# Side-chain substitutions in an antibody against a bacterial RND transporter

A protein surface that mixes methionines and aromatic rings with lysine, arginine and exposed backbone poses a double problem. A binder has to cover nonpolar groups while compensating the polar ones for the water it displaces. An antibody Fv faced this problem at a site, formed largely of strands, on a bacterial RND transporter. All structures and binding outcomes described here were computational predictions, and none was measured.

Target sequence: MNHLLRTLIASTSLITTLAAAADPLPLVDAEVRKVDTAAGKITLKHGDIPNLDMPAMTMVFQVRNPATLPPLKVGDQVRFRAEKVNGAYVASDIEPRR

Starting antibody: VH: EVQLVQSGAEVKKPGESLKISCKGSGYNFQWMPTGWVRQMPGKGLEWMGIIELMTDETRYSPSFQGQVTISADKSITTAYLQWSSLKASDTAMYYCARGEDSPEYGFGHWGQGTLVTVSS VL: DIVMTQTPLSSPVTLGQPASISCRSSQSLVDSKGESYLYWLQQRPGQPPRLLIYEGSNRASGVPDRFSGSGAGTDFTLKISRVEAEDVGVYYCMQQLEDPYTFGGGTKVEIK

Computed backbone of the complex, before any changes:
């Protein structure tokens, strides 16, 4: 009983490896500095972005879903994910911070 | 330290092509946009355009759209300004500058300039 | 295009005396957060431009405190509290609110 449960827990730890592989990119805090809806771009004053080895800075991103841009305003406090896609930096999952 | 080093002075004839360079160092070249500024002899400054490698975008002043090509090679951290057919009126000093999309930074770092002389 | 108008065209000044340079834009350079997209550059004789002031009033790194920027909306001023010999050159205002970025015509500061 206890050996089979430990074995299942070890198998669950291997499934935790799968959960890490399915782990979404980190959410990073940012302030909206500029919104360019026509170009599908947003400028964010952001915290560290660990998956890009990028320190806190202000940077412009392409937006994965430009339809999310119209409600955003300069000064909004948001969270977002960032990644490099085909040589460009892309922001996704942009949402208000609580 | 951040540096922008431009290619040397050029003496050209009308109708010739030219590509001048701006090598950036001391920063992540893709993260910071590079702009180009013209200064005609004895005149003020004119923004020509900017390349934003972070979004894979190049923007031009309307006065220079179709007149020049701005490009970059990320592997050697170098931006370029290019003419397919020079005119005598292209005689000027050309500066590259590292621009920021954030209003906090502006064009904080400048190359030494490249003098282009176009004469018959 | 946003038109940037600088005055005076030339500012001859006695060494150690103040200088004041005006820049007026054809439209407001302030965003909805209140940030000014106005910049001051210095170009010493034979040198590239150098950033002095960003966002209307902030001194760039290494810029002496005798340089100050002020103003908002459409009217901006660069002041040099006590002009020194190394301050000789041409000063430009520049806007980065919208494309194309545009410069003022320049103000030459010289020692008389």
């Amino acid at each position: 009983m206890n050996h089979l449960l430990r074995t299942l827990i070890a198998s669950t730890s291997l499934i935790t490896t799968l959960a890490a592989a399915a782990d979404p990119l980190p959410l990073v805090d940012a302030e909206v500095r500029k919104v360019d809806t026509a170009a599908g771009k947003i400028t964010l004053k952001h915290g560290d972005i660990p998956n890009l080895d990028m320190p806190a800075m202000t940077m412009v991103f392409q937006v994965r879903n430009p339809a999310t841009l119209p409600p955003l305003k300069v000064g909004d406090q948001v969270r977002f994910r960032a990644e490099k896609v085909n040589g460009a930096y892309v922001a996704s999952d942009i949402e208000p911070r609580r | 330290e951040v540096q922008l080093v431009q290619s040397g002075a050029e003496v050209k004839k009308p109708g010739e092509s030219l590509k001048i360079s701006c090598k950036g160092s001391g920063y992540n070249f893709q993260w910071m946009p590079t702009g180009w500024v013209r200064q005609m002899p004895g005149k003020g400054l004119e923004w020509m355009g900017i390349i934003e490698l972070m979004t894979d975008e190049t923007r031009y002043s309307p006065s220079f759209q179709g007149q020049v090509t701005i490009s970059a090679d990320k592997s050697i951290t170098t931006a370029y300004l290019q003419w397919s057919s020079l005119k005598a009126s292209d005689t000027a000093m050309y500066y590259c500058a590292r621009g920021e999309d954030s209003p906090e930074y502006g064009f904080g770092h400048w190359g030494q300039g490249t003098l282009v002389t176009v004469s018959s | 295009d946003i038109v940037m108008t600088q005055t005076p065209l030339s500012s001859p000044v006695t060494l150690g005396q103040p200088a004041s340079i005006s820049c007026r834009s054809s439209q407001s350079l302030v965003d909805s957060k209140g940030e000014s997209y106005l910049y001051w550059l210095q170009q010493r004789p034979g040198q590239p431009p150098r950033l002095l002031i960003y966002e209307g009033s902030n001194r760039a790194s290494g810029v002496p405190d005798r340089f100050s920027g002020s103003g908002a909306g459409t009217d901006f001023t660069l002041k040099i509290s006590r002009v020194e010999a190394e301050d000789v050159g041409v000063y430009y205002c520049m806007q980065q609110l919208e494309d194309p970025y545009t410069f003022g015509g320049g103000t030459k500061v010289e020692i008389k």

Residues are numbered sequentially along each chain, without an antibody numbering scheme. Each variant was made from and compared with the current lead, initially the starting antibody.

## Asparagine in place of heavy-chain Thr55

Heavy-chain Thr55, in CDR-H2, lay against target Lys41, Val60, Phe61 and Gln62, and its backbone hydrogen-bonded to Gln62. The prediction was that asparagine here greatly weakened binding. No reliable pose emerged, and the substitution was dropped. Asparagine is more polar and lacks threonine's methyl group and β-branch, so it probably suited this partly nonpolar patch poorly.

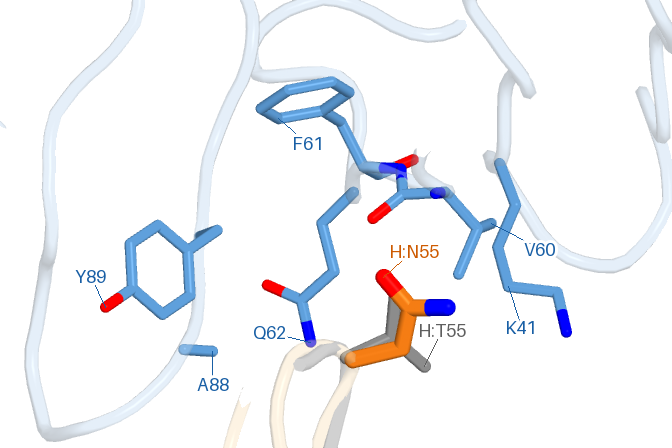
Asparagine (orange) in place of heavy-chain Thr55 (gray), laid onto the earlier pose beside target Lys41, Val60, Phe61 and Gln62 (blue). Dashes in these pictures mark polar contacts in a single prediction; the discussion ignores those that don't recur across predictions.

## Valine in place of heavy-chain Met54 and asparagine in place of heavy-chain Asp101

Heavy-chain Met54, in CDR-H2, touched target Met59 and shared a backbone hydrogen bond with target Tyr89, while Asp101, in CDR-H3, had no persistent contact. With valine and asparagine substituted, predicted affinity worsened sharply. The complex could not be modelled with confidence, and the loss could not be assigned to either substitution.

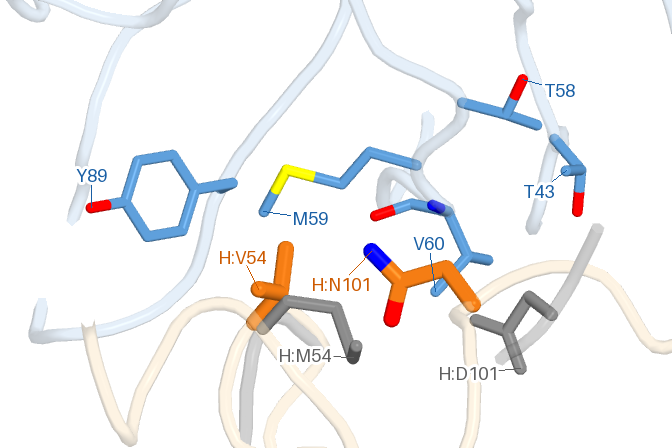
Valine and asparagine in place of heavy-chain Met54 and Asp101, laid onto the earlier pose near target Thr58, Met59 and Tyr89.

## Tyrosine in place of heavy-chain Gln30

Heavy-chain Gln30, in CDR-H1, rested on target Tyr89 and hydrogen-bonded to target Lys84 and the Gly87 backbone. Were tyrosine adopted, the target was expected to be held far more weakly. The pose became uncertain. A glutamine amide can donate and accept hydrogen bonds within a small space, a geometry that the bulky phenol may have been unable to reproduce.

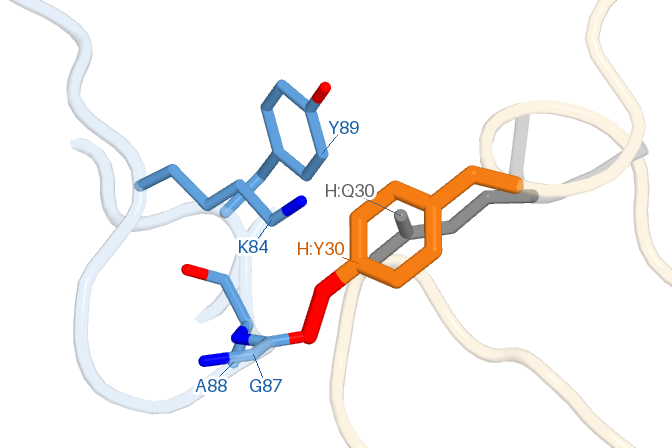
Tyrosine in place of heavy-chain Gln30, with target Lys84, Gly87 and Tyr89.

## Leucine in place of heavy-chain Trp31 and tyrosine in place of heavy-chain Leu53

Heavy-chain Trp31, in CDR-H1, covered target Met54, Pro55, Met57 and Tyr89 and hydrogen-bonded to that tyrosine. Leu53, in CDR-H2, only grazed target Gly87. The computed change in binding for the pair was a large decrease, and no dependable pose was obtained. Loss of the broad indole ring was a plausible cause, although crowding by the new tyrosine could not be excluded.

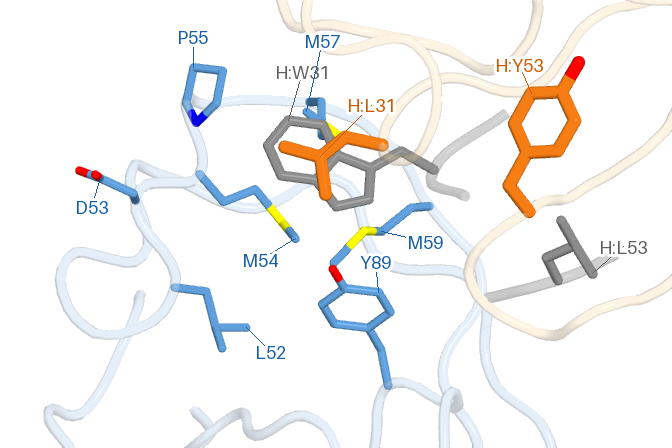
Leucine and tyrosine in place of heavy-chain Trp31 and Leu53, with target Met54, Pro55, Met57 and Tyr89.

## Asparagine in place of heavy-chain Ser102

Heavy-chain Ser102, in CDR-H3, sat against target Thr58. The asparagine variant showed essentially no change in predicted affinity, and serine was retained. Asparagine kept the Thr58 contact, which suggested that either small polar residue could serve. Elsewhere, heavy-chain Met54 gained contact with target Phe61 and Tyr89, without evident benefit.

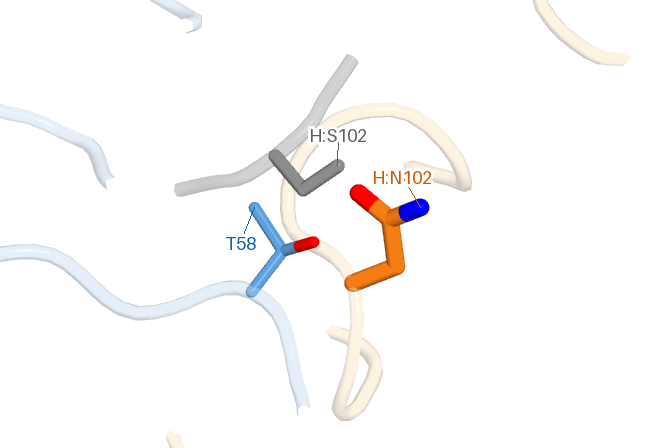
Asparagine in place of heavy-chain Ser102 beside target Thr58, with the old binder laid onto the new pose.

## Isoleucine in place of heavy-chain Thr55

This variant put isoleucine where heavy-chain Thr55 met target Lys41, Val60, Phe61 and Gln62. The substitution was predicted to strengthen binding greatly, and the variant became the current lead. Isoleucine kept those neighbours and the backbone hydrogen bond to Gln62. It preserves threonine's branching but exchanges the hydroxyl for an ethyl group, so it probably fitted the nonpolar patch better, consistent with the opposite result for asparagine.

Nearby, heavy-chain Trp31 reached target Asp53, heavy-chain Met54 reached target Tyr89, and light-chain Lys33 reached target Gly75. Heavy-chain Glu52 lost its salt bridge to target Lys41.

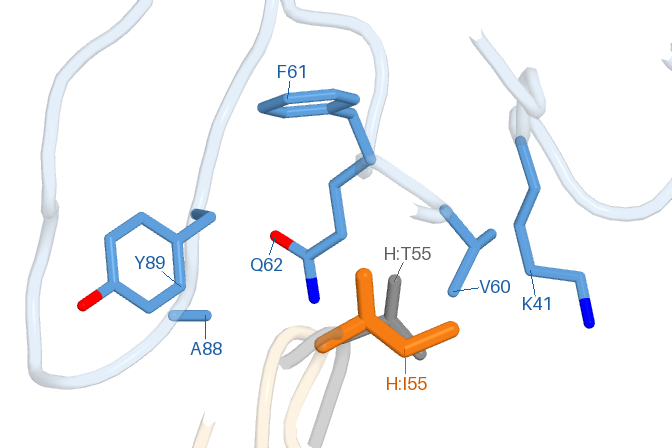
Isoleucine in place of heavy-chain Thr55, with target Lys41, Val60, Phe61 and Gln62.

## Tyrosine in place of heavy-chain Glu57

Heavy-chain Glu57, in CDR-H2, lay along target Lys41 and formed a salt bridge with it. With tyrosine there, modelled affinity fell steeply. The ring still touched Lys41 but offered no negative charge, which implied that the ion pair mattered more than contact alone.

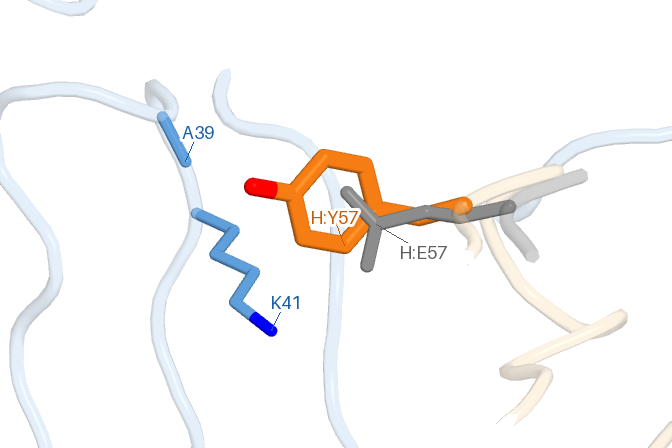
Tyrosine in place of heavy-chain Glu57, with target Ala39 and Lys41.

## Threonine in place of light-chain Gln96

Light-chain Gln96, in CDR-L3, made no lasting contact with the target. With threonine adopted, the target was expected to be held more tightly, and this variant became the current lead. Threonine made no steady contact either. Light-chain Lys33 gained a salt bridge to target Glu31, and heavy-chain Pro103 exchanged target Thr58 for Arg33. The loops may have adjusted indirectly, but no contact at the substituted position explained the gain.

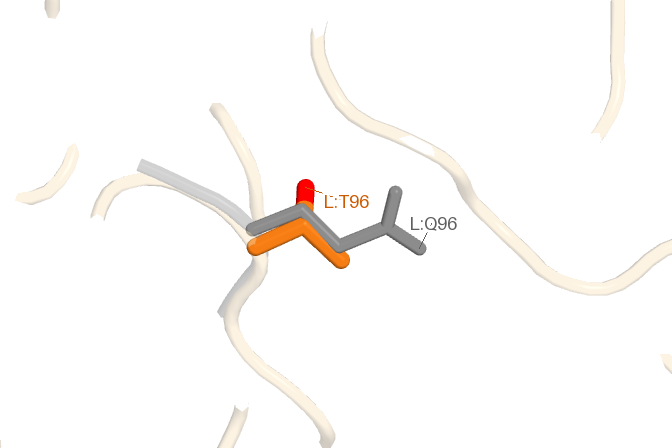
Threonine in place of light-chain Gln96, with no target residue close enough to be drawn.

## Phenylalanine in place of heavy-chain Trp31

In the current lead, heavy-chain Trp31 spanned target Met54, Pro55, Met57, Met59 and Tyr89, still hydrogen-bonding to Tyr89. The computed effect of phenylalanine was a large decrease in binding, and the antibody could not be placed reliably. Aromatic character alone was apparently insufficient, since phenylalanine has neither the breadth of the indole nor its NH donor.

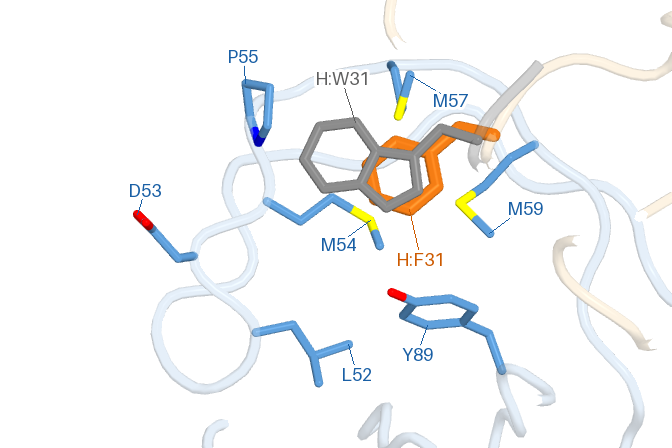
Phenylalanine in place of heavy-chain Trp31, with target Met54, Pro55, Met57, Met59 and Tyr89.

## Glutamate in place of heavy-chain Gln30 and isoleucine in place of heavy-chain Met54

Heavy-chain Gln30 hydrogen-bonded to target Lys84 and Gly87, while heavy-chain Met54 contacted target Met59, Val60 and Tyr89. The variant carrying glutamate and isoleucine showed a large loss in predicted affinity.

Glutamate formed a salt bridge with Lys84 and stayed against Tyr89, but lost the bond to the Gly87 backbone, perhaps because a carboxylate cannot donate one. Isoleucine kept the backbone bond to Tyr89 but no longer reached Val60. Heavy-chain Lys74 also came near the like-charged target Lys84, and heavy-chain Trp31 parted from target Met57. Either substitution, or both, could have been responsible.

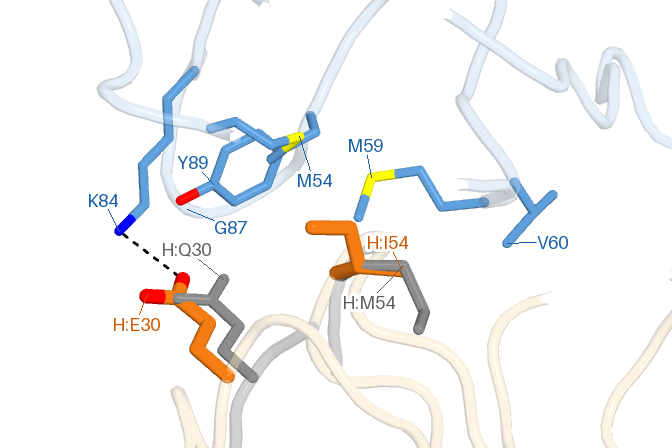
Glutamate and isoleucine in place of heavy-chain Gln30 and Met54, with target Met59, Val60, Lys84, Gly87 and Tyr89.

## Phenylalanine in place of heavy-chain Trp31 and asparagine in place of light-chain Glu35

Heavy-chain Trp31 occupied the methionine-rich patch, and light-chain Glu35, in CDR-L1, formed a salt bridge with target Arg33. Together the substitutions were predicted to weaken binding severely. Phenylalanine retained the methionine contacts but lost target Pro55 and the hydrogen bond to Tyr89, and neighbouring heavy-chain Gln30 lost its target contacts. Asparagine touched target Val74, without the salt bridge. Because phenylalanine alone had been so damaging, it could have accounted for the result, leaving the effect of asparagine unresolved.

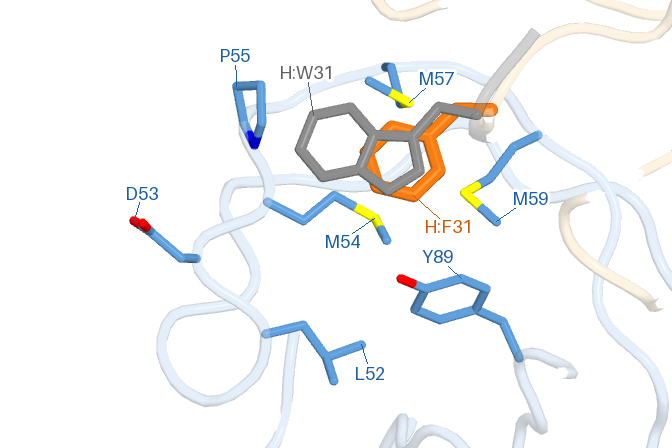
Phenylalanine in place of heavy-chain Trp31 in the double variant, with target Met54, Pro55, Met57, Met59 and Tyr89.

## Phenylalanine in place of heavy-chain Met32 and isoleucine in place of light-chain Lys33

Heavy-chain Met32, in CDR-H1, scarcely reached target Met57. Light-chain Lys33, in CDR-L1, formed a salt bridge with target Glu31 and lay over Val74 and Gly75. With phenylalanine and isoleucine substituted, predicted affinity improved, and both were carried into the current lead.

Phenylalanine settled against Met57, while isoleucine gave up the salt bridge and contacted target Arg33, Val74 and Gly75. Heavy-chain Lys74, in the framework, gained a hydrogen bond to the target Gly87 backbone, and light-chain Glu35 replaced heavy-chain Pro103 in packing against Arg33. Fuller coverage of Met57 or removal of a positive charge near Arg33 may have helped, but neither substitution was tested alone.

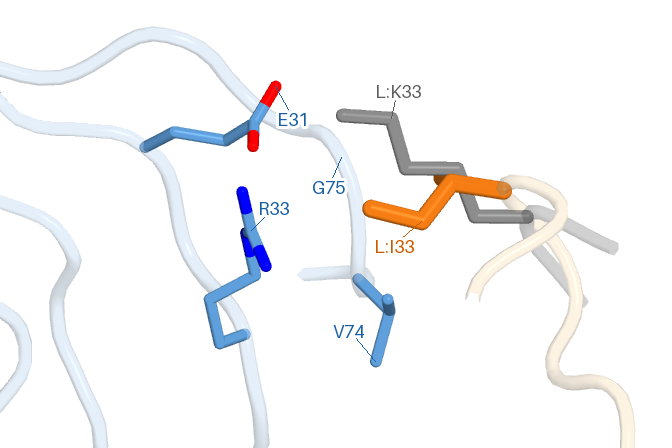
Isoleucine in place of light-chain Lys33, with target Glu31, Arg33, Val74 and Gly75.

## Glutamine in place of light-chain Ile33

Light-chain Ile33 rested on target Arg33, Val74 and Gly75. Were glutamine adopted, the target was expected to be held about equally tightly, so isoleucine stayed. Glutamine touched Val74 and Gly75 and hydrogen-bonded to the Val74 backbone, while both it and light-chain Glu35 lacked the earlier packing against Arg33. The new bond may have offset that loss.

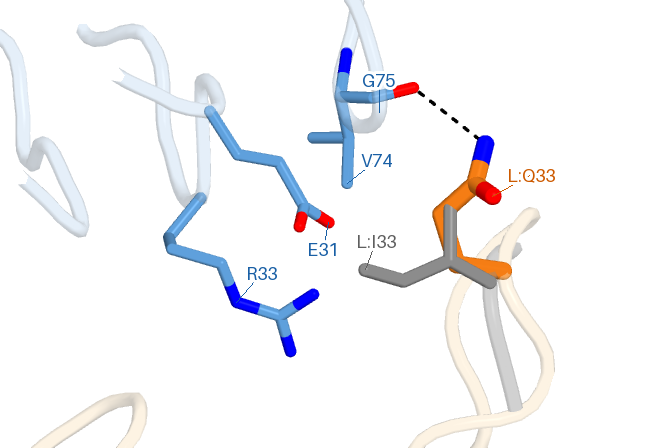
Glutamine in place of light-chain Ile33, with target Glu31, Arg33, Val74 and Gly75.

## Tyrosine in place of heavy-chain Asp101

By this stage heavy-chain Asp101 contacted target Met57 and Thr58, with hydrogen bonds from its own backbone to Thr58 and to that residue's backbone in turn. The computed change with tyrosine was a decrease in binding. The ring lay across target Thr58, Met59 and Val60, but the hydrogen bonds disappeared. The added nonpolar contact probably did not repay their loss, and aspartate was kept.

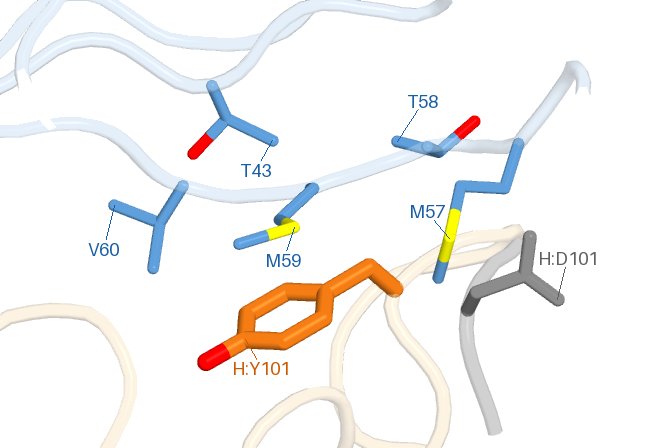
Tyrosine in place of heavy-chain Asp101, with target Met57, Thr58, Met59 and Val60.

## Valine in place of light-chain Ile33

Valine shortened the light-chain side chain that contacted target Arg33, Val74 and Gly75. This variant showed no appreciable change in predicted affinity and was not carried forward. Valine reached only Val74, suggesting that the other contacts contributed little.

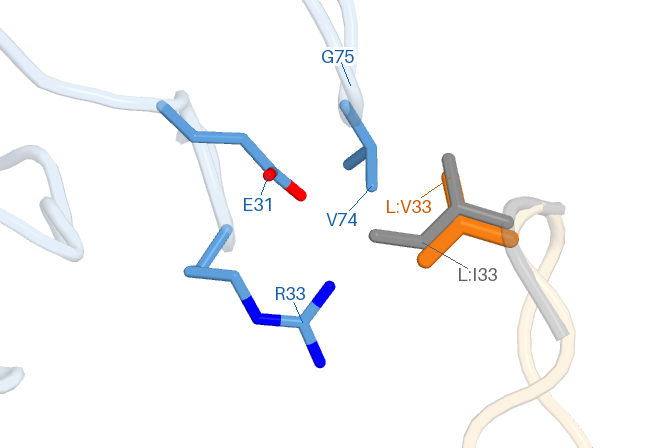
Valine in place of light-chain Ile33, with target Glu31, Arg33, Val74 and Gly75.

## Serine in place of light-chain Asp31

Light-chain Asp31, in CDR-L1, merely brushed target Val74. Serine was predicted to leave binding about unchanged, and the current lead stood. The new residue had no persistent target contact, consistent with a peripheral position.

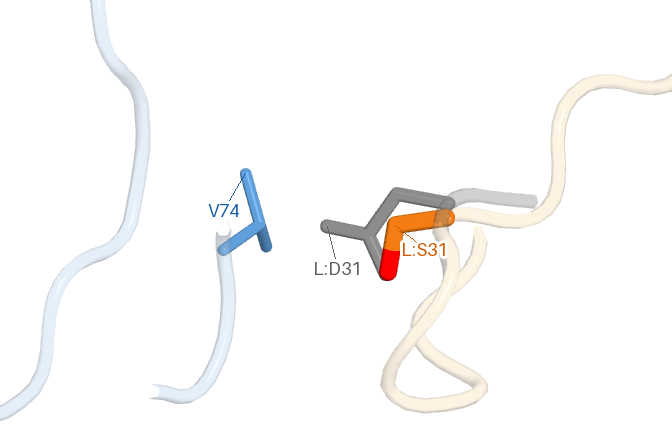
Serine in place of light-chain Asp31, with target Val74.

## The resulting design and the preferences of the site

The best design carried isoleucine in place of heavy-chain Thr55, phenylalanine in place of heavy-chain Met32, threonine in place of light-chain Gln96 and isoleucine in place of light-chain Lys33. Its interface was modelled with confidence, and its predicted binding was far better than that of the starting antibody.

Final sequence: VH: EVQLVQSGAEVKKPGESLKISCKGSGYNFQWFPTGWVRQMPGKGLEWMGIIELMIDETRYSPSFQGQVTISADKSITTAYLQWSSLKASDTAMYYCARGEDSPEYGFGHWGQGTLVTVSS VL: DIVMTQTPLSSPVTLGQPASISCRSSQSLVDSIGESYLYWLQQRPGQPPRLLIYEGSNRASGVPDRFSGSGAGTDFTLKISRVEAEDVGVYYCMQTLEDPYTFGGGTKVEIK

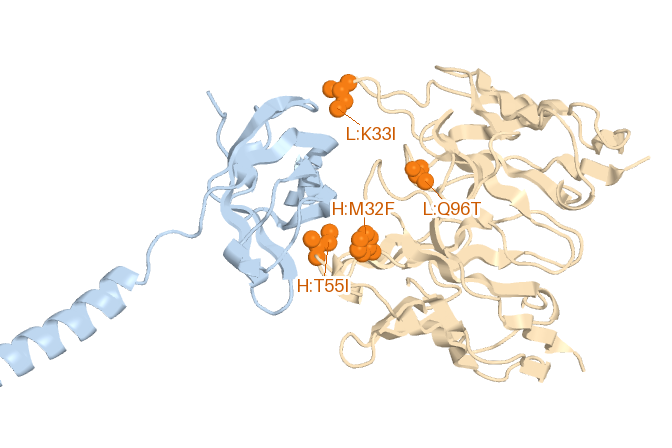
The final complex, with the target pale blue, the binder pale orange and the side chains that differ from the start as orange spheres.

The predictions favored an interface carried mainly by the heavy chain. In CDR-H1, they favored tryptophan at position 31 across the target's methionines and Tyr89, beside a glutamine at 30 bonding to target Lys84 and Gly87. In CDR-H2, they favored a branched hydrophobic residue at 55 against target Val60 and Phe61, and an acid at 57 facing target Lys41, which heavy-chain Glu52 also engaged in the final model. In CDR-H3, hydrogen-bonding aspartate was preferred to tyrosine at 101. Support for heavy-chain Phe32 and Met54 came only from paired substitutions.

The light chain appeared more permissive. Position 33 accepted isoleucine, valine or glutamine, position 31 accepted serine, and threonine at 96 was favored without steady target contact. The substitutions to avoid, by these predictions, were on the heavy chain: a smaller ring at 31, a polar amide at 55, and tyrosine in place of the specific polar partners at 30, 57 or 101.